A tyrosine on a target helix lies amid the binding site, with nonpolar side chains beside it and a group of arginines nearby. The target is an archaeal ArnR1-like winged helix-turn-helix domain-containing protein, and the binder is a 92-residue minibinder.

Target sequence: MVHEYRDRVYIRKDVILKLSEYGELNQSKLMSYCGLNNVKHKAIIDDMVEKGLIIRFEEPWGNKTIIKYKVSEKGRAIFQEILEPYEVLFPRSEGEEK

Starting binder: SPYEELKALLTPKQLKKVFALYEKRQAKFYAEFKGKDFSDKEAEKSINKQIKLLEKEVKKMGLSKKTMKIVKKALRIGLQPLAKFIRIENMQ

Here is the predicted structure of the unmutated complex.
């Protein structure tokens, strides 16, 4: 329990940070760049979409459709107001937070 | 930042103890509001309570008044965004 809530803060921050860095990412790259597992952490991504922090959309890719994500205006505001200030004051331990 | 100020003012042993106490204060604060509706007033009251408990816990470290002020300020500034984060997590 000691680290559970902090992991959820840092994961959401990393998701928004990577999407902001790249503009948009497909699901495979988003999970990979954030060090997340589709089975274990998909619920966090789904929750962020449900709460309007990130936007899930479909895009044509050749003759297929892929799922991509980008940051919403609400997600950008929450990153700046909550997630970034929290870690500035309470940085995660190098490599110890999960 | 208060974090950088603390690194300059505390020995490594003191810094480790203070941050262990920060984790304790944050965990207690989180547990108090997890899954509950709460007002800004209730959050602020609990933040002040956690700061008073922290001060009591670090009192025997013999910190200067200046250092103690920074230790308390860092917890306040950290718990404010944590309260907002908990509110977001509690949303349906």
């Amino acid at each position: 329990m000691v680290h559970e809530y902090r992991d959820r803060v840092y994961i959401r921050k990393d998701v928004i940070l990577k999407l902001s860095e790249y503009g948009e990412l497909n699901q495979s790259k988003l999970m990979s760049y954030c060090g997340l597992n589709n089975v274990k952490h998909k619920a966090i991504i789904d929750d962020m979409v449900e709460k309007g922090l990130i936007i899930r959309f479909e895009e044509p890719w050749g003759n297929k459709t892929i799922i991509k994500y980008k940051v919403s205006e609400k997600g950008r505001a929450i990153f700046q107001e909550i997630l970034e200030p929290y870690e500035v004051l309470f940085p995660r331990s190098e490599g110890e937070e999960k | 930042s208060p974090y950088e100020e603390l690194k300059a003012l505390l020995t490594p042993k003191q810094l480790k103890k203070v941050f262990a106490l920060y984790e304790k204060r944050q965990a207690k604060f989180y547990a108090e509001f997890k899954g509950k509706d709460f007002s800004d007033k209730e959050a602020e009251k609990s933040i002040n309570k956690q700061i008073k408990l922290l001060e009591k816990e670090v009192k025997k470290m013999g910190l200067s008044k200046k250092t103690m002020k920074i230790v308390k300020k860092a917890l306040r500034i950290g718990l404010q965004p944590l309260a907002k984060f908990i509110r977001i997590e509690n949303m349906q």

That tyrosine, target Y86, meets binder helices 2 and 4. Each candidate makes its changes to the working design, the best binder so far. All structures and shifts in binding here are predictions, not measurements.

## Candidate 1

Problem: What does E5Q do in binder helix 1?

Solution: Predicted affinity decreases. Binder E5 has no lasting target contact, and the variant cannot be placed reliably, so contacts do not explain the loss.

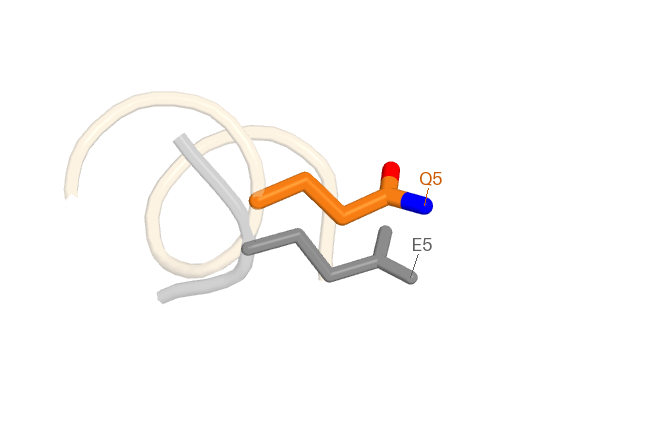
E5Q, with the old side chain gray and the new orange; target residues, blue elsewhere, are too distant to appear. Dashes in these pictures mark polar contacts in a single prediction; the text goes by what most predictions agree on, which may be fewer bonds.

## Candidate 2

Problem: How does Q26W fare in helix 2?

Solution: It is predicted to be severely damaging. Binder Q26 rests against target Y5, Y86 and F90 and hydrogen-bonds to Y86. Tryptophan may be unable to reproduce that arrangement, though its placement is uncertain.

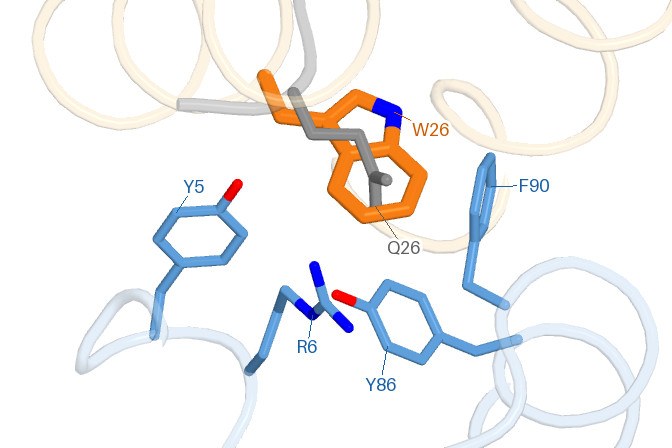
Q26W with target Y5, R6, Y86 and F90.

## Candidate 3

Problem: What follows from F85P in helix 4?

Solution: Predicted affinity decreases sharply. Binder F85 nestles among target R8, V9, R12 and L83. No dependable complex emerges with proline, which removes the ring and may distort the helix.

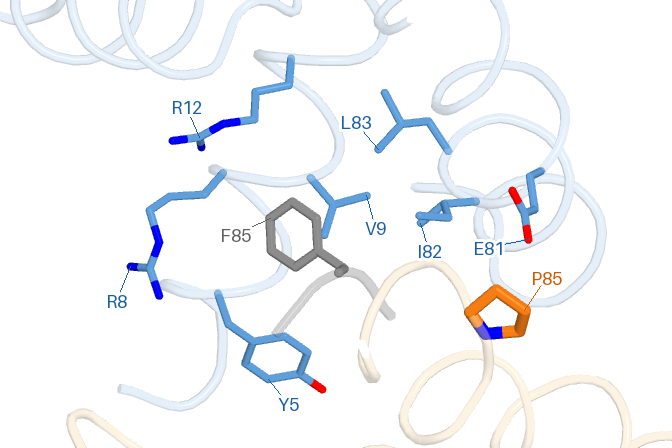
F85P, overlaid on the earlier pose, with target R8, V9, R12 and L83.

## Candidate 4

Problem: What does E23D/M91E do, in helix 2 and a loop?

Solution: The pair is predicted to be advantageous and joins the working design. Binder D23 keeps the salt bridge to target R6. Where M91 only grazes target K51 and K74, E91 lies against K51, makes a backbone hydrogen bond with it and forms a salt bridge with K74. Binder E89 loses its packing against target R8. The new charge pair may explain the gain, but neither change is tested alone.

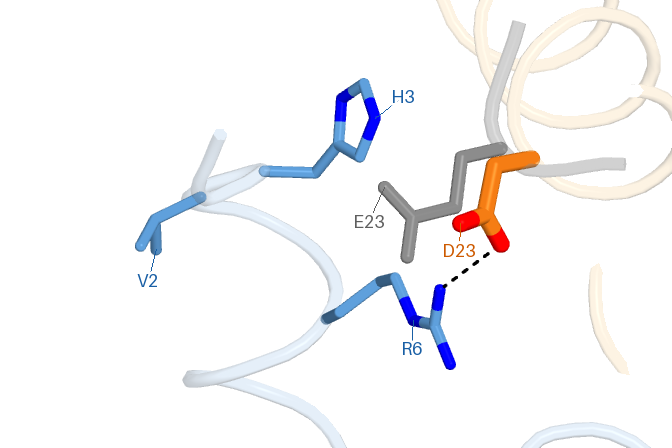
E23D with target V2, H3 and R6.

## Candidate 5

Problem: How does Y22I/P81W fare, spanning helices 2 and 4?

Solution: Predicted affinity decreases. Binder position 22 still meets target F90, but position 81 trades target I82 and Y86 for P85, and binder Q26 also loses packing against Y86. Poorer coverage of that tyrosine may be responsible, though neither change can be singled out.

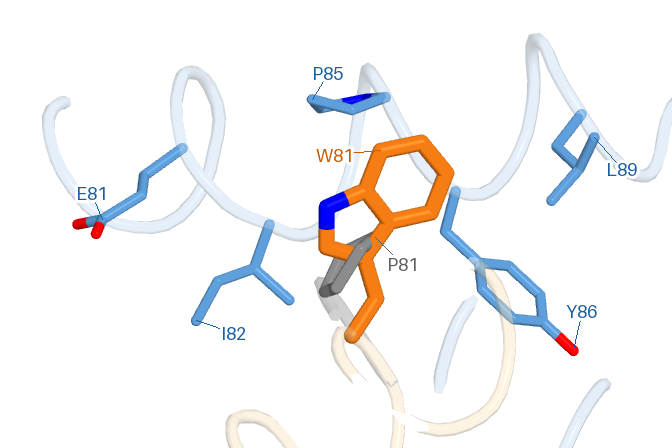
P81W with target I82, P85 and Y86.

## Candidate 6

Problem: What happens with Y22W in helix 2?

Solution: Predicted affinity increases, and W22 is kept. The larger ring stays against target F90, while binder F19 gains contact with target F90 and P91, and binder D23 hydrogen-bonds to target Y5. The benefit may come through better seating of these neighbours.

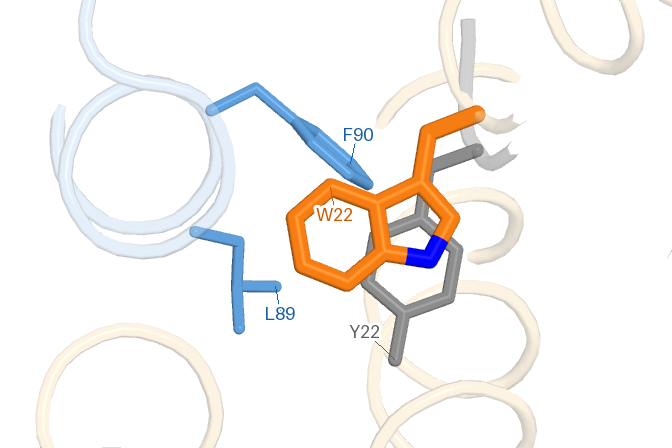
Y22W with target L89 and F90.

## Candidate 7

Problem: What does P81L do in helix 4?

Solution: It is predicted to be highly advantageous and is carried forward. In the working design, proline touches target I82; leucine instead reaches P85 and Y86. Binder L82 loses target Y86, and binder F85 loses target I82. Leucine probably fits this nonpolar patch better than proline or bulky tryptophan, and may steady the helix.

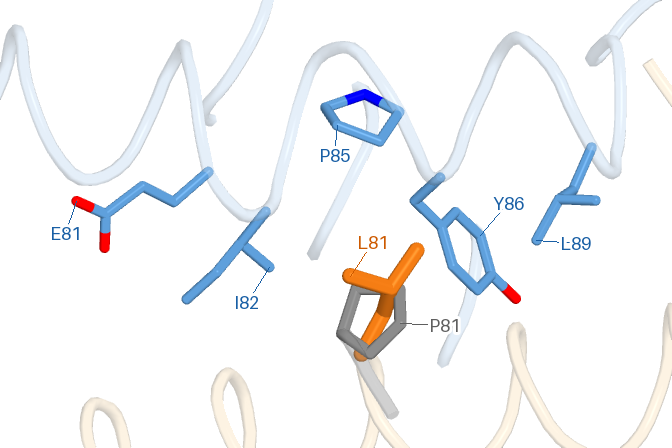
P81L with target I82, P85 and Y86.

## Candidate 8

Problem: How does A74Y fare in helix 4?

Solution: It is predicted to be tolerated, without gain, so A74 stays. Either side chain merely brushes target L89 and F90. A new salt bridge from binder K16 to target E97 brings no evident benefit.

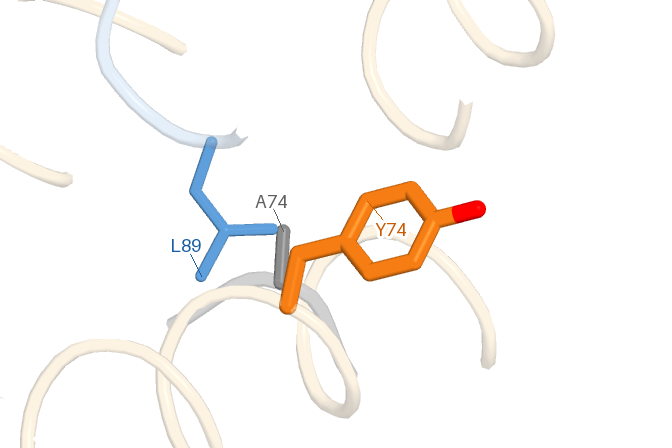
A74Y with target L89.

## Candidate 9

Problem: What follows from Q26M in helix 2?

Solution: Predicted affinity decreases greatly. Methionine preserves the packing against target Y5, Y86 and F90 but loses the hydrogen bond to Y86, suggesting that glutamine's polar tip matters. Binder F19 also loses contact with target R6.

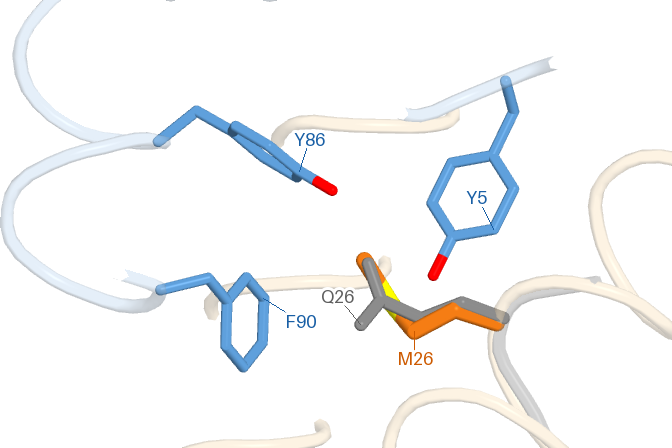
Q26M with target Y5, Y86 and F90.

## Candidate 10

Problem: What happens with F85T in helix 4?

Solution: The change is predicted to be damaging. Phenylalanine's contacts with target R8, V9, R12 and L83 give way to glancing ones with R12 and I82. Threonine seems too small for this space, and new contacts from binder A27, I88 and E89 do not compensate.

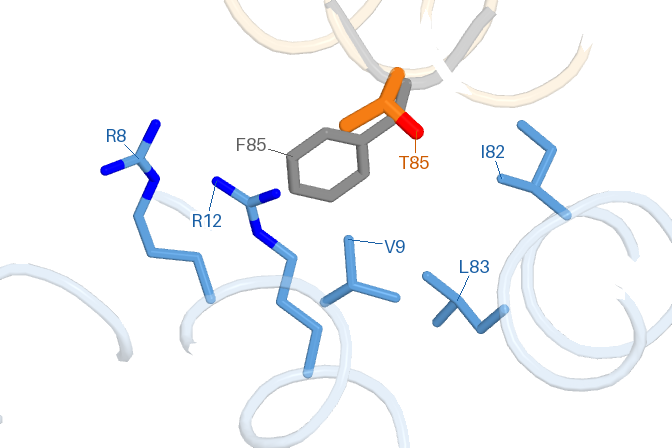
F85T with target R8, V9, R12, I82 and L83.

## Candidate 11

Problem: What does I88K do in helix 4?

Solution: A large decrease in affinity is predicted. Both side chains lie against target I78, but lysine brings a charge to a nonpolar contact, which is probably costly. Binder E91 also loses its packing against target K51.

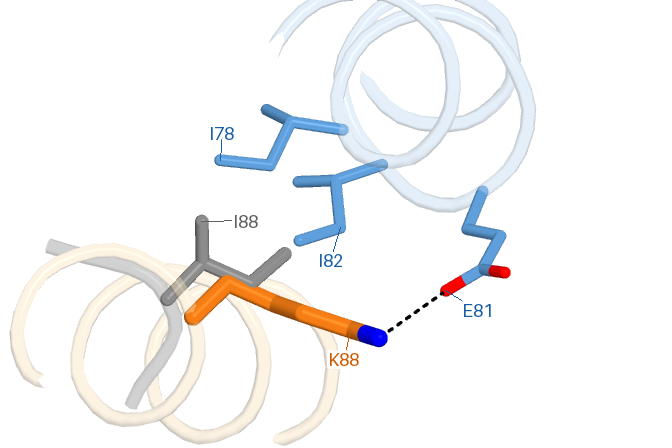
I88K, with the old binder overlaid on the new pose, beside target I78, E81 and I82.

## Candidate 12

Problem: How does D23E/Q26L fare in helix 2?

Solution: Predicted affinity decreases. Binder E23 retains the salt bridge to target R6 but loses hydrogen bonds to H3 and Y5. Binder L26 touches target Y5 and F90 but leaves Y86. That loss fits the other results at position 26, although either change could contribute.

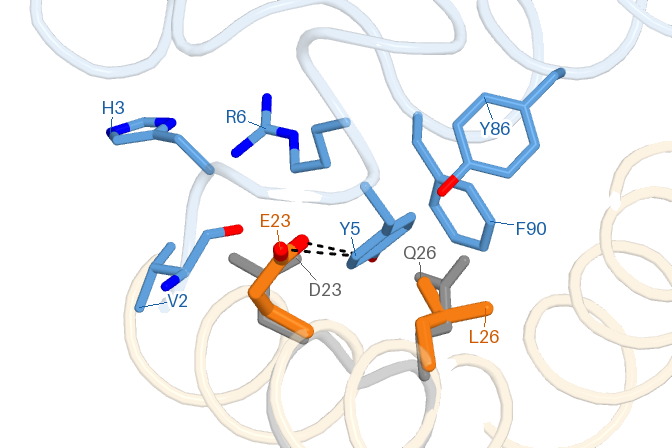
D23E/Q26L with target H3, Y5, R6, Y86 and F90.

## Candidate 13

Problem: What follows from K84W/E91T, in helix 4 and the loop beyond?

Solution: Together they are predicted to be damaging. Binder W84 meets target I82 as lysine does. Binder T91 makes a backbone hydrogen bond with target K51, but gives up the packing there and the salt bridge to K74. The missing charge is a plausible cause, though it is not isolated.

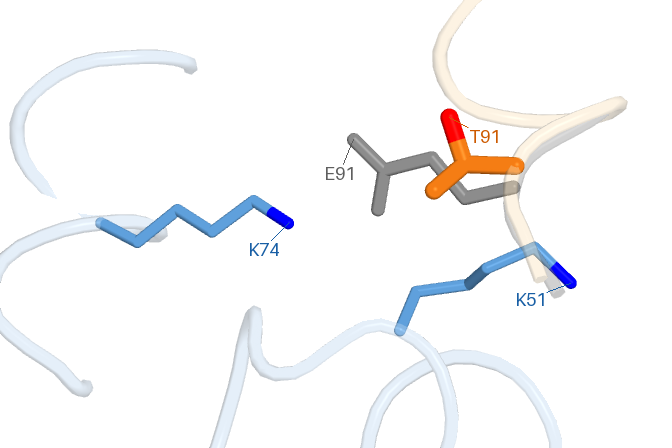
E91T with target K51 and K74.

## Candidate 14

Problem: What happens with E89N in helix 4?

Solution: Predicted affinity decreases. Packing and a salt bridge with target R8 are exchanged for a hydrogen bond to target R12, and binder Y30 loses its hydrogen bond to R8. A neutral amide appears to suit these arginines less well than an acid.

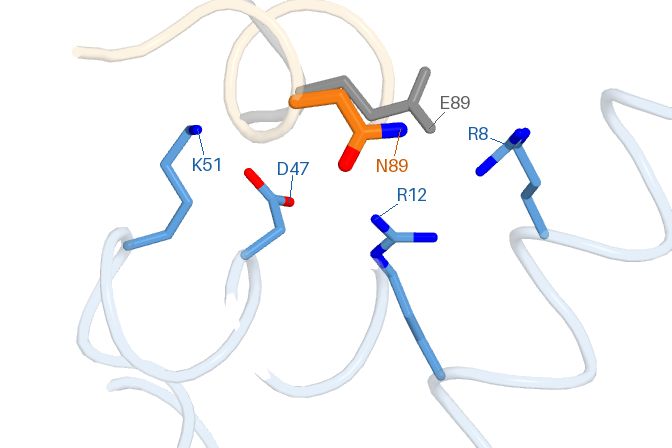
E89N with target R8 and R12.

## Candidate 15

Problem: What does Y3W do in helix 1?

Solution: Predicted affinity is essentially unchanged, and Y3 stays. Tryptophan keeps the contact with target P91 and extends to E94, but the added contact apparently contributes little.

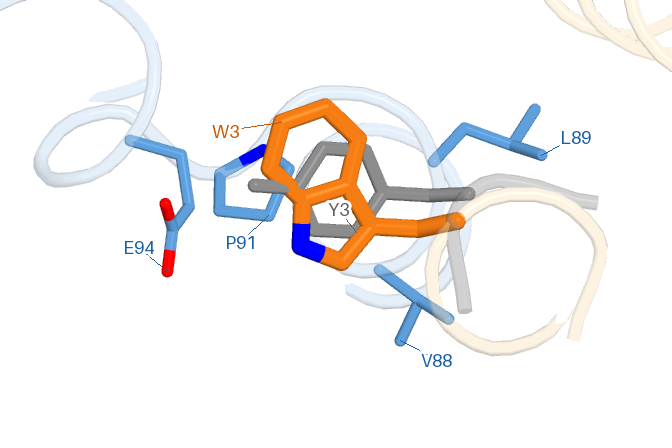
Y3W with target P91 and E94.

## Candidate 16

Problem: How does Q26I fare in helix 2?

Solution: It is predicted to be damaging. Isoleucine still meets target Y5 and F90 but neither touches nor hydrogen-bonds to Y86, the likely cost. Binder L82 also loses contact with target Y5.

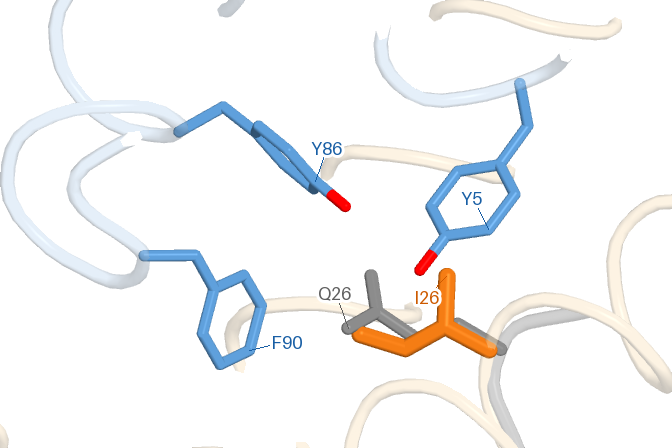
Q26I with target Y5, Y86 and F90.

## Candidate 17

Problem: What follows from F19M/D23E in helix 2?

Solution: The pair is predicted to be tolerated, with no advantage, and is not kept. Binder F19 touches target R6, F90, P91 and E94, whereas M19 holds no consistent contact. Binder E23 loses the salt bridge to target R6 but still hydrogen-bonds to H3 and, through a backbone bond, Y5. The contacts do not explain why these losses cost so little.

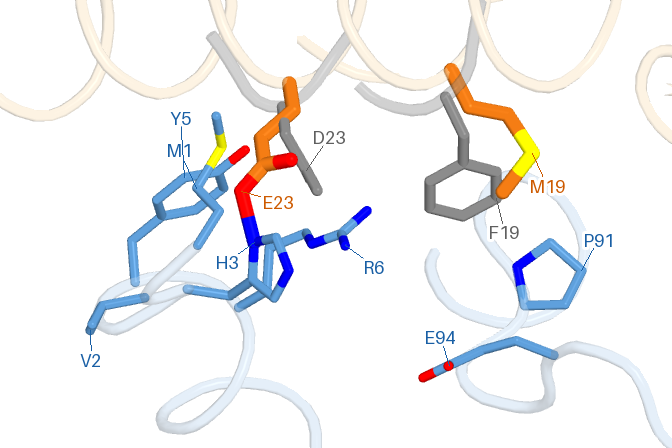
F19M/D23E with target H3, Y5, R6, P91 and E94.

## What this target wants

The best design overall carries Y22W/E23D/P81L/M91E, and its predicted affinity is far higher than the starting binder's.

Final binder: SPYEELKALLTPKQLKKVFALWDKRQAKFYAEFKGKDFSDKEAEKSINKQIKLLEKEVKKMGLSKKTMKIVKKALRIGLQLLAKFIRIENEQ

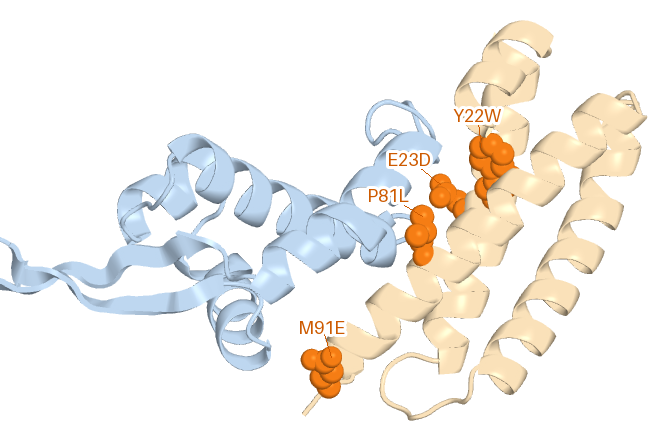
The final complex, with the target pale blue, the binder pale orange and side chains that differ from the start as orange spheres.

On binder helix 2, the predictions favor glutamine at 26, packed among target aromatics and hydrogen-bonded to Y86, and tryptophan at 22 against target F90. On helix 4 they favor leucine at 81 over target P85 and Y86, phenylalanine at 85 beside target V9 and L83, and nonpolar isoleucine at 88 against target I78.

Acids at binder positions 23, 89 and 91 complement target R6, R8 and K74, respectively, although only 89 is tested alone. Binder positions 3, 19 and 74 appear more permissive.

The predictions argue against hydrophobic replacements at 26, proline or threonine at 85, lysine at 88, and losing the charge at 89 or, less certainly, 91.